The target is an HNH endonuclease signature motif containing protein from Spiroplasma.

Target sequence: MIRRKKWEKHEKEKIWNNYTKKMNSSFKGLSEFWTLNVQAPCPWCCLPMIKGAYQGEQPTSAFVWNIDHIDGNSSNNNWQNLQPMHVECNIKKD

Starting nanobody, numbered sequentially along the chain: EVQLVESGGGVVQPGRSLRLSCAASGFTFSKYPMHWVRQAPGKGLEWIGNINTGGHPVYNPSLKSLVTISRDDSTNTLYLQMNSLRAEDTAIYYCARQKATRYIVDYWGKGTLVTVSS

Co-folded model of the target and the binder:
């Protein structure tokens, strides 16, 4: 049986905002370059993800992202364990 | 233990170029994205750019035309080439290691001082 997690819009938003808030507090110039309410670097490859390009909501492209479970445990949905990641990079991490 | 040692800093005249090195040890260098960051006197940290494990750099757009980041995984060395230096480029320059699966810096070097003065 395939278990399906559907993330609500507000949950995706919170995951993106939590990720970018950490980066925004770390380096001047990083947040100015990335325009973090629009795009952010992938934690795996450091290349752009576009906030509006969530998997299944946009055509497949180099910018499409989904939810990564940092510890690799898909049952652990604590906010601290969640980050955005490119779909392809997330597959490679697994 | 993870070590990052920057070198190549010093006093340079405006308009000149300078290449900084960061020697890495104590970890598998090729598996980690790496960053350059600087701190001018009395200022906060300013991100210069990074380079991923595939060798693809990304730069702070205000510095993009002035800097080049490269890495040599065979010698465990990260490089920052800076061109057309100006007085405002006076800073301590740090290399930093990013965690392999998170956009978080976990280790920093001691820094190397660059002073642009004539």
């Amino acid at each position: 049986m395939i278990r399906r997690k559907k993330w609500e819009k507000h949950e995706k938003e919170k995951i993106w905002n939590n990720y970018t808030k950490k980066m925004n507090s770390s380096f001047k110039g990083l947040s100015e370059f990335w325009t973090l309410n629009v795009q952010a670097p992938c934690p795996w490859c450091c290349l752009p993800m576009i906030k509006g390009a969530y998997q299944g909501e946009q055509p497949t492209s180099a910018f499409v992202w989904n939810i990564d479970h940092i510890d690799g445990n898909s049952s652990n949905n604590n906010w601290q364990n969640l980050q955005p990641m490119h779909v392809e990079c997330n597959i490679k991490k697994d | 233990e993870v070590q990052l040692v920057e070198s190549g800093g010093g006093v340079v005249q405006p308009g000149r170029s300078l290449r900084l090195s960061c020697a890495a040890s104590g970890f598998t260098f090729s598996k980690y994205p790496m960053h350059w960051v600087r701190q001018a006197p009395g200022k906060g940290l300013e991100w210069i750019g990074n380079i991923n494990t595939g060798g693809h750099p990304v730069y702070n757009p205000s510095l993009k035309s002035l800097v080049t980041i490269s890495r040599d995984d065979s010698t465990n060395t990260l490089y920052l080439q800076m061109n057309s230096l100006r007085a405002e480029d006076t800073a301590i320059y740090y290399c930093a290691r990013q965690k392999a699966t998170r956009y978080i810096v976990d280790y920093w070097g001691k820094g190397t001082l660059v002073t642009v003065s004539s």

Every structure and binding effect described here is a computed prediction, not a measurement.

The first candidate is R102I/Y103F, in the nanobody's CDR3. R102 rests against target I70, near the like charge of target K22, while Y103 sits among target Y19, M23, L30, P41 and C46. Predicted affinity falls, and the starting nanobody remains the parent sequence. No reliable complex emerges, so the contacts cannot say whether the lost charge or the lost hydroxyl matters more.

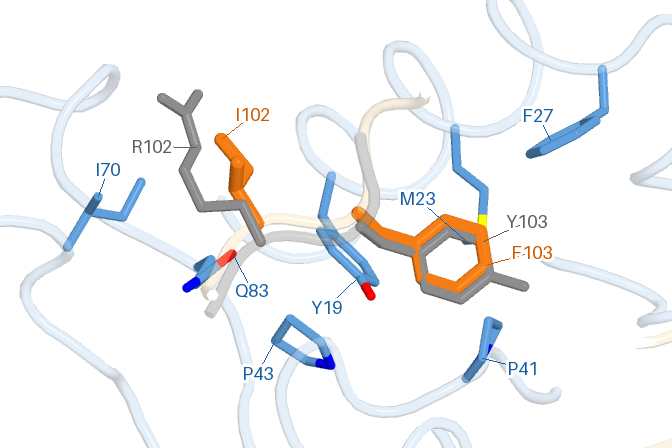
R102I/Y103F, with old side chains in gray, new ones in orange and target residues, including Y19, M23 and I70, in blue. Here and below, any dashes link polar atoms that lie close in one sampled model; the text follows the consensus of the predictions, so the two can differ.

Y59F/Y103S changes CDR2 residue Y59, which grazes target F33, together with Y103 in its largely hydrophobic pocket. This candidate comes out behind in the prediction. Its placement is uncertain, but serine is probably too small to fill the space left by the ring.

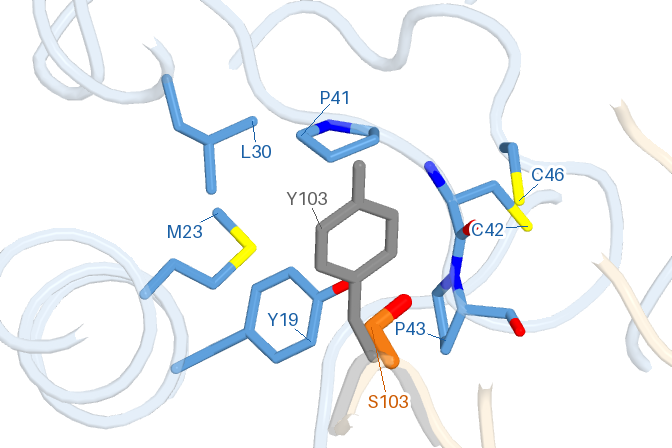
Y103S, laid onto the parent's pose, among target Y19, M23, L30, P41 and C46.

T101G removes a CDR3 side chain that lies against target W44 and K93, at a position whose backbone hydrogen-bonds to target Q83. The mutation is predicted to boost binding and enters the parent sequence. Glycine keeps only the backbone bond. A gain despite lost packing suggests that threonine's branched side chain fits awkwardly or restricts the loop.

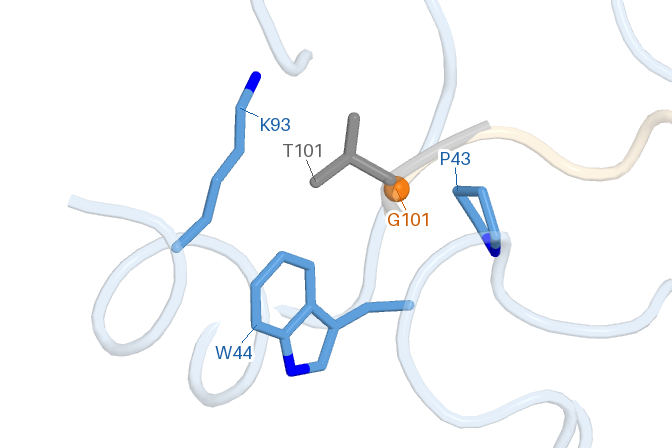
T101G beside target P43, W44 and K93.

N50S/Y103F trims two residues that meet target C46: N50 in CDR2, and Y103, whose pocket now also includes target P43. Predicted affinity falls sharply. With no dependable binding mode to inspect, a looser fit around that cysteine is only a possibility, and neither mutation can be singled out.

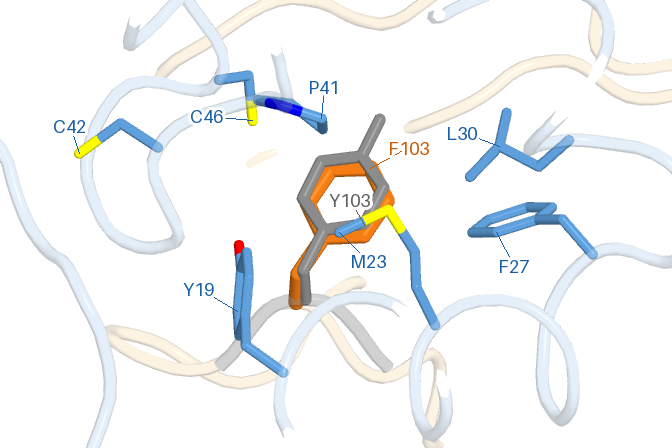
Y103F among target Y19, M23, F27, L30, P41 and C46.

Y103N/I104Q puts amides in place of the pocket tyrosine and its CDR3 neighbor, which brushes target S26. The pair underperforms badly in silico. The model cannot place it with confidence, though a small polar asparagine is likely a poor substitute for a ring among methionine, leucine and proline side chains.

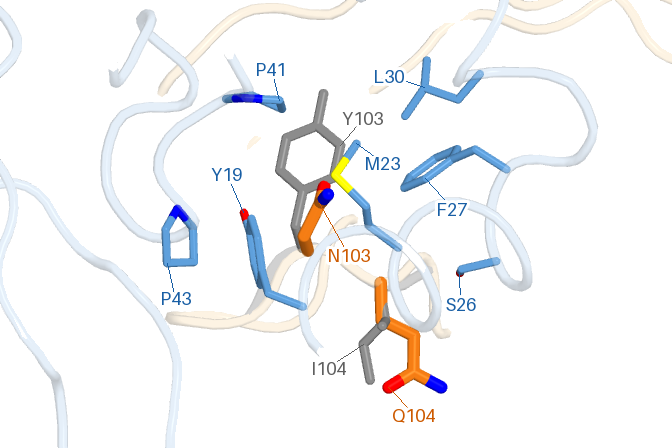
Y103N/I104Q, laid onto the parent's pose, near target Y19, M23, S26 and L30.

V58F enlarges a CDR2 residue that makes only light contact with target W34, C46 and L47. The candidate is predicted to bind more weakly. The new ring engages all three, plus target F33, and binder W47 and P61 gain contacts with target K28 and E32, respectively. However, binder N50 loses its packing against target C46, as does binder N52 against target C45. The extra bulk may displace CDR2, which shows why a mutation's neighbors deserve a look too.

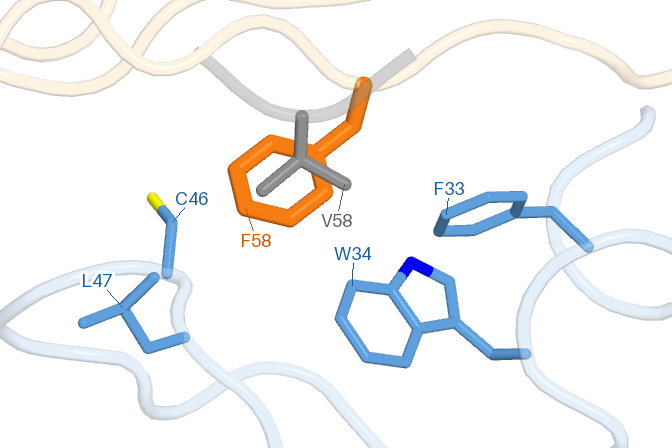
V58F beside target F33, W34, C46 and L47.

R102N/I104L replaces the arginine near target K22 and I70, and reshapes the side chain that skims target S26. It comes out far behind in the prediction. No trustworthy structure explains the loss, but removing a like charge evidently does not guarantee a gain.

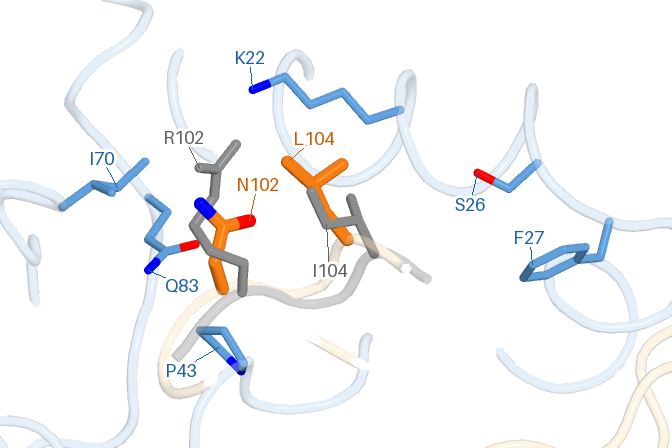
R102N/I104L near target K22, S26, F27 and I70.

In N52M/G101V, both positions start with hydrogen bonds. N52 in CDR2 bonds to the backbone of target C45 and lies against C45 and C46, while the backbone of binder G101 bonds to target Q83. The pair is predicted to diminish binding greatly. The complex is unresolved, but methionine cannot reproduce the amide's bond, and valine brings back threonine-like branching at 101. Either could contribute.

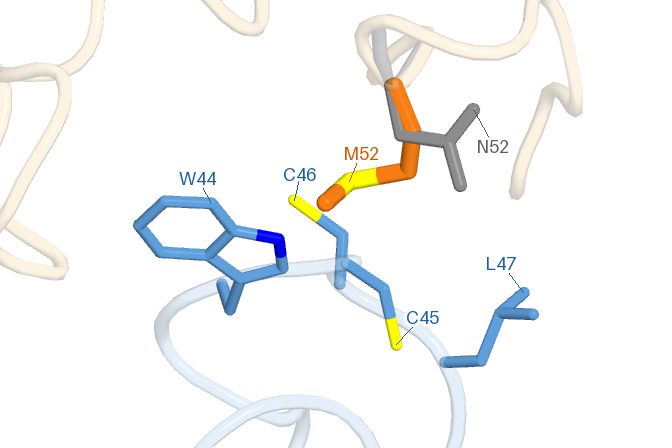
N52M, laid onto the parent's pose, beside target W44, C45, C46 and L47.

H56F/A100R alters a CDR2 residue and a CDR3 residue, neither in steady contact with the target. Predicted affinity rises, and both mutations join the parent sequence. F56 now grazes target L47, and R100 grazes target W44. Phenylalanine suits a leucine neighbor and arginine can lie against an indole ring, but such faint contacts do not fully explain the gain.

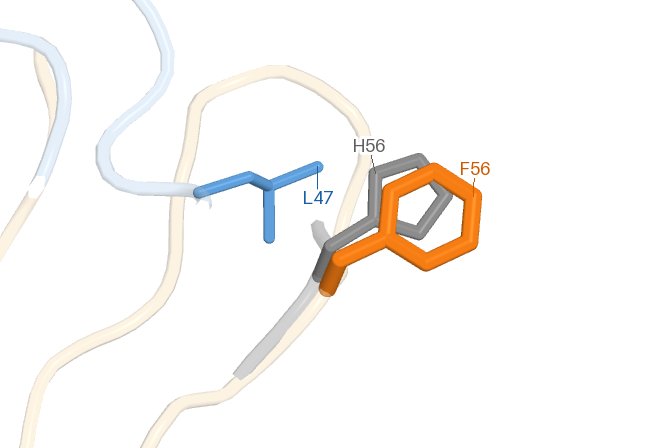
H56F beside target L47.

R102I/Y103F is next tried in this background, where R102 still sits by target K22 and I70, and Y103 touches target Y19, M23, P41, P43 and C46. The candidate is predicted to bind much more weakly. I102 stays on target I70. F103 keeps target M23, P41 and C46 and gains F27, but loses Y19 and P43. The hydroxyl may help orient the ring, although its effect is not separated from that of R102I.

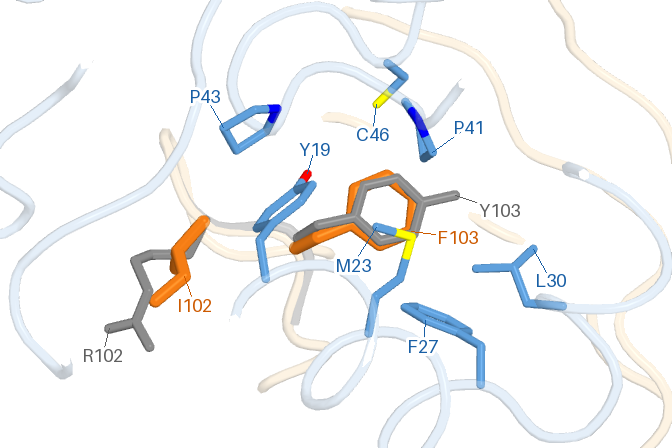
R102I/Y103F with target Y19, M23, F27, P41, P43 and C46.

Y103V changes only the tyrosine, which spans from the target's helical Y19 and M23 to its strand residues P41 and C46. Predicted affinity falls steeply. No convincing pose is found, and a short branched side chain presumably cannot bridge the pocket.

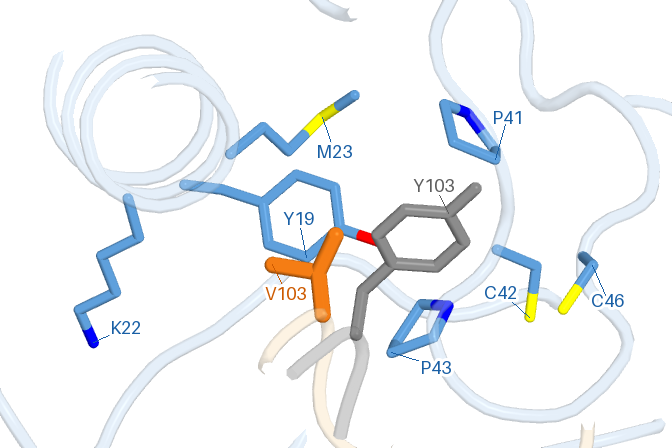
Y103V among target Y19, M23, P41, P43 and C46.

G101R/R102Q shifts an arginine one step along CDR3. G101 offers only its backbone bond to target Q83, and R102 touches target I70 close to K22. This candidate outperforms in silico and becomes the parent sequence. R101 keeps the backbone bond, lies against target W44 and hydrogen-bonds to the backbone of target K93. Q102 retains target I70 without placing a positive charge near K22.

Elsewhere, binder V105 gains packing and a backbone hydrogen bond with target S26, binder E46 replaces P61 against target F33, and binder Y103 loses target P43. Arginine, unbranched near the backbone, may fit where threonine seemed awkward, while glutamine may relieve repulsion. The credit belongs to the pair.

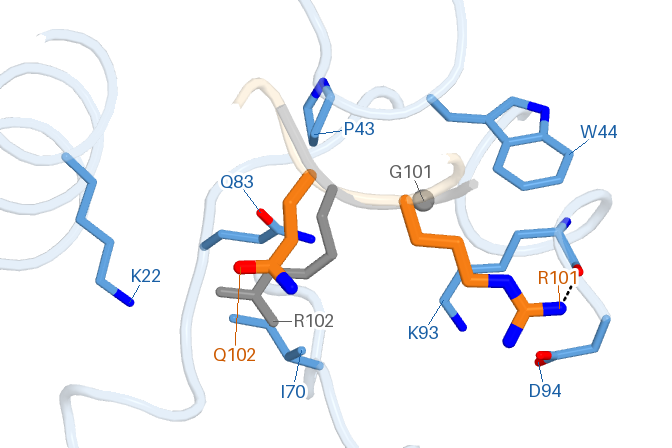
G101R/R102Q near target K22, W44, I70, Q83 and K93.

R101G/Q102I removes the side chain reaching target W44 and K93, and makes the one on target I70 hydrophobic. The result lands far behind in the prediction. The contacts with target Q83 and I70 survive, but those with W44 and K93 vanish, and binder V105 trades target S26 for F27. New packing around that phenylalanine apparently does not repay the lost hydrogen bonds.

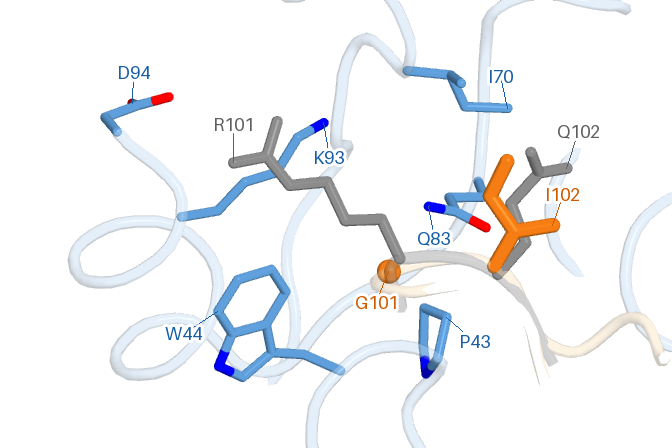
R101G/Q102I near target W44, I70, Q83 and K93.

I104R puts a charge where isoleucine lightly touches target K22, S25 and S26. It is predicted to diminish binding substantially. R104 only brushes target S26, and although some contacts appear elsewhere, the binder's framework residues L45, E46 and W47 lose target F27, F33 and W34, respectively. A positive charge near target K22 may unsettle the wider interface.

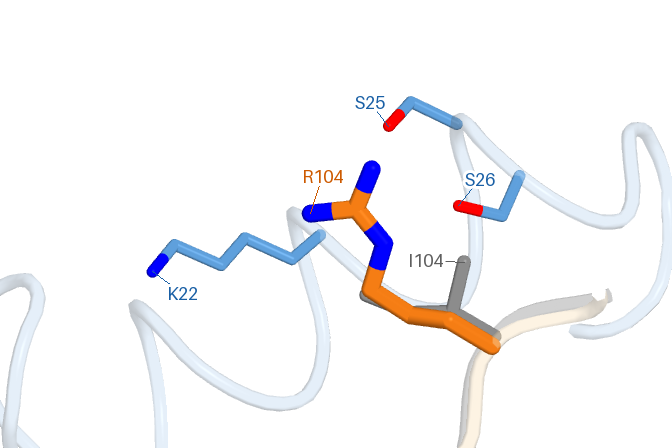
I104R beside target K22, S25 and S26.

N50W/R100I changes the asparagine resting on target C46 and the arginine that skims target P43 and W44. Predicted affinity falls a long way. The binding mode is uncertain; tryptophan may overcrowd the cysteine, and losing the arginine may add to the cost.

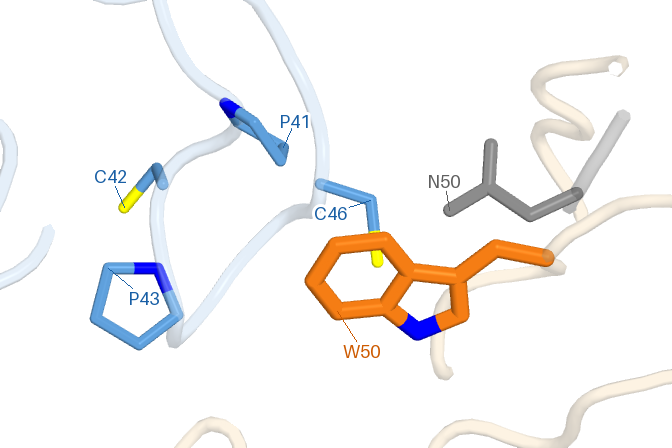
N50W near target P41, C42, P43 and C46.

R101Y/Y103H replaces both the arginine that engages target W44, Q83 and K93 and the pocket tyrosine. The candidate underperforms by a wide margin in silico. No reliable contacts can be read, but histidine is smaller and more polar than tyrosine, and a rigid ring at 101 may not match arginine's reach.

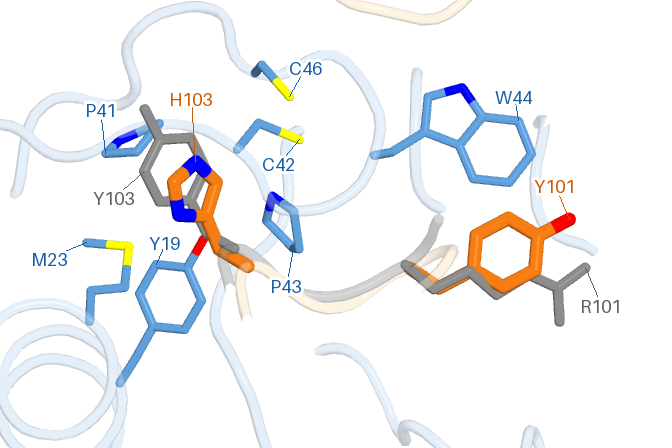
R101Y/Y103H with target Y19, M23, P41, W44 and C46.

N50L/V105W puts leucine at the contact with target C46, and tryptophan in place of the CDR3 valine that touches and hydrogen-bonds to target S26. It is predicted to bind far more weakly. The model settles on no clear arrangement, leaving lost polarity at 50 and excess bulk at 105 as possible causes.

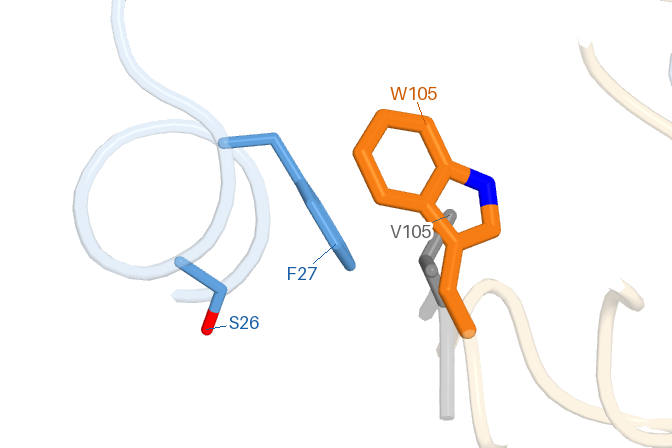
V105W beside target S26 and F27.

Y103P substitutes proline for the ring that meets target Y19, M23, L30, P41 and C46. A large fall in predicted affinity follows. The pose is doubtful, but proline would likely leave the pocket mostly empty and constrain the CDR3 backbone.

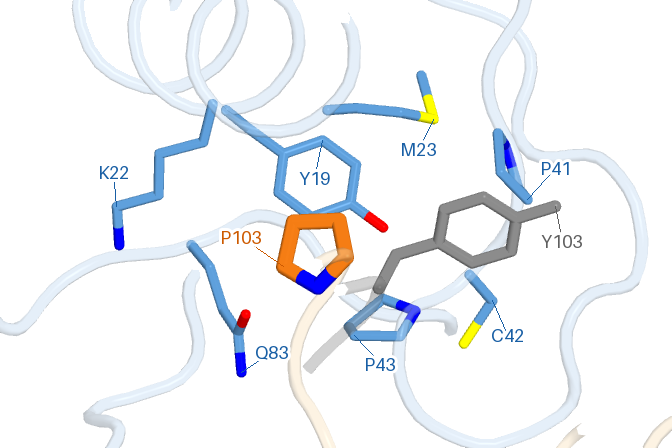
Y103P among target Y19, K22, M23, P41 and P43.

P33H changes a CDR1 proline that sits against target C46. This candidate comes out well behind in the prediction, with no credible complex to examine. The large loss may reflect a bigger polar ring in a tight spot, or a loop deprived of proline's rigidity.

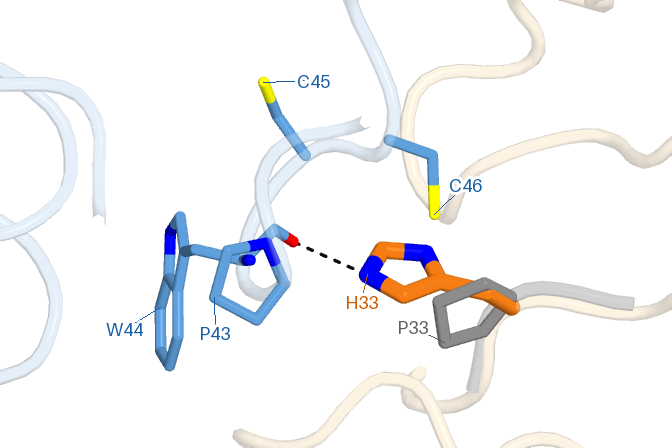
P33H near target P43, W44, C45 and C46.

The best design overall carries H56F/A100R/T101R/R102Q and is predicted to bind far more tightly than the starting nanobody, with a confidently modelled interface.

Final sequence: EVQLVESGGGVVQPGRSLRLSCAASGFTFSKYPMHWVRQAPGKGLEWIGNINTGGFPVYNPSLKSLVTISRDDSTNTLYLQMNSLRAEDTAIYYCARQKRRQYIVDYWGKGTLVTVSS

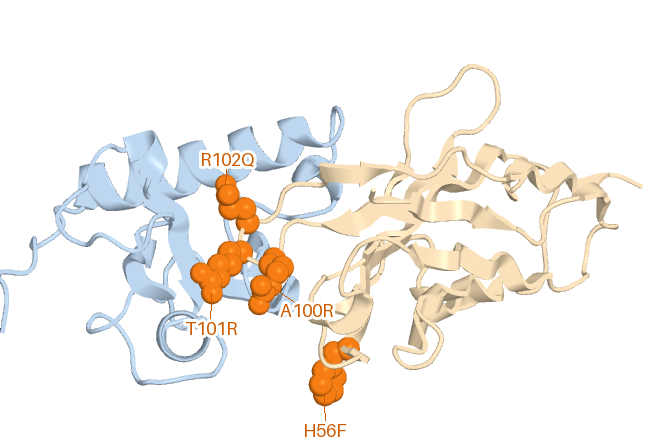
The whole final complex, with the target in pale blue, the binder in pale orange and side chains that differ from the start as orange spheres.

The predictions favor a binder that fills the target's Y19, M23, L30, P41 and C46 pocket with tyrosine at position 103. Every candidate that replaces it falls behind, although only valine and proline are tested alone. Beside it, they favor arginine at 101, reaching target W44 and K93 while its backbone bonds to Q83, paired with neutral glutamine at 102 on target I70. Binder Q98 and V105 add hydrogen bonds to target P43 and S26, and binder F56 and R100 help as a pair at the periphery.

Around target C45 and C46, the preferred binder residues are compact: proline at 33 and asparagines at 50 and 52. The target's hydrophobic patch of F27, L30, F33 and W34 is covered mainly by the binder's nonpolar and aromatic V37, L45, W47, V58 and W108, with E46 and N60 also contributing. The predictions argue against extra bulk at binder positions 33 and 58 and against arginine at 104, near target K22. More tentatively, since most of the evidence comes from paired mutations, they also disfavor branching close to the backbone at 101 and 102, and large rings at 50 and 105.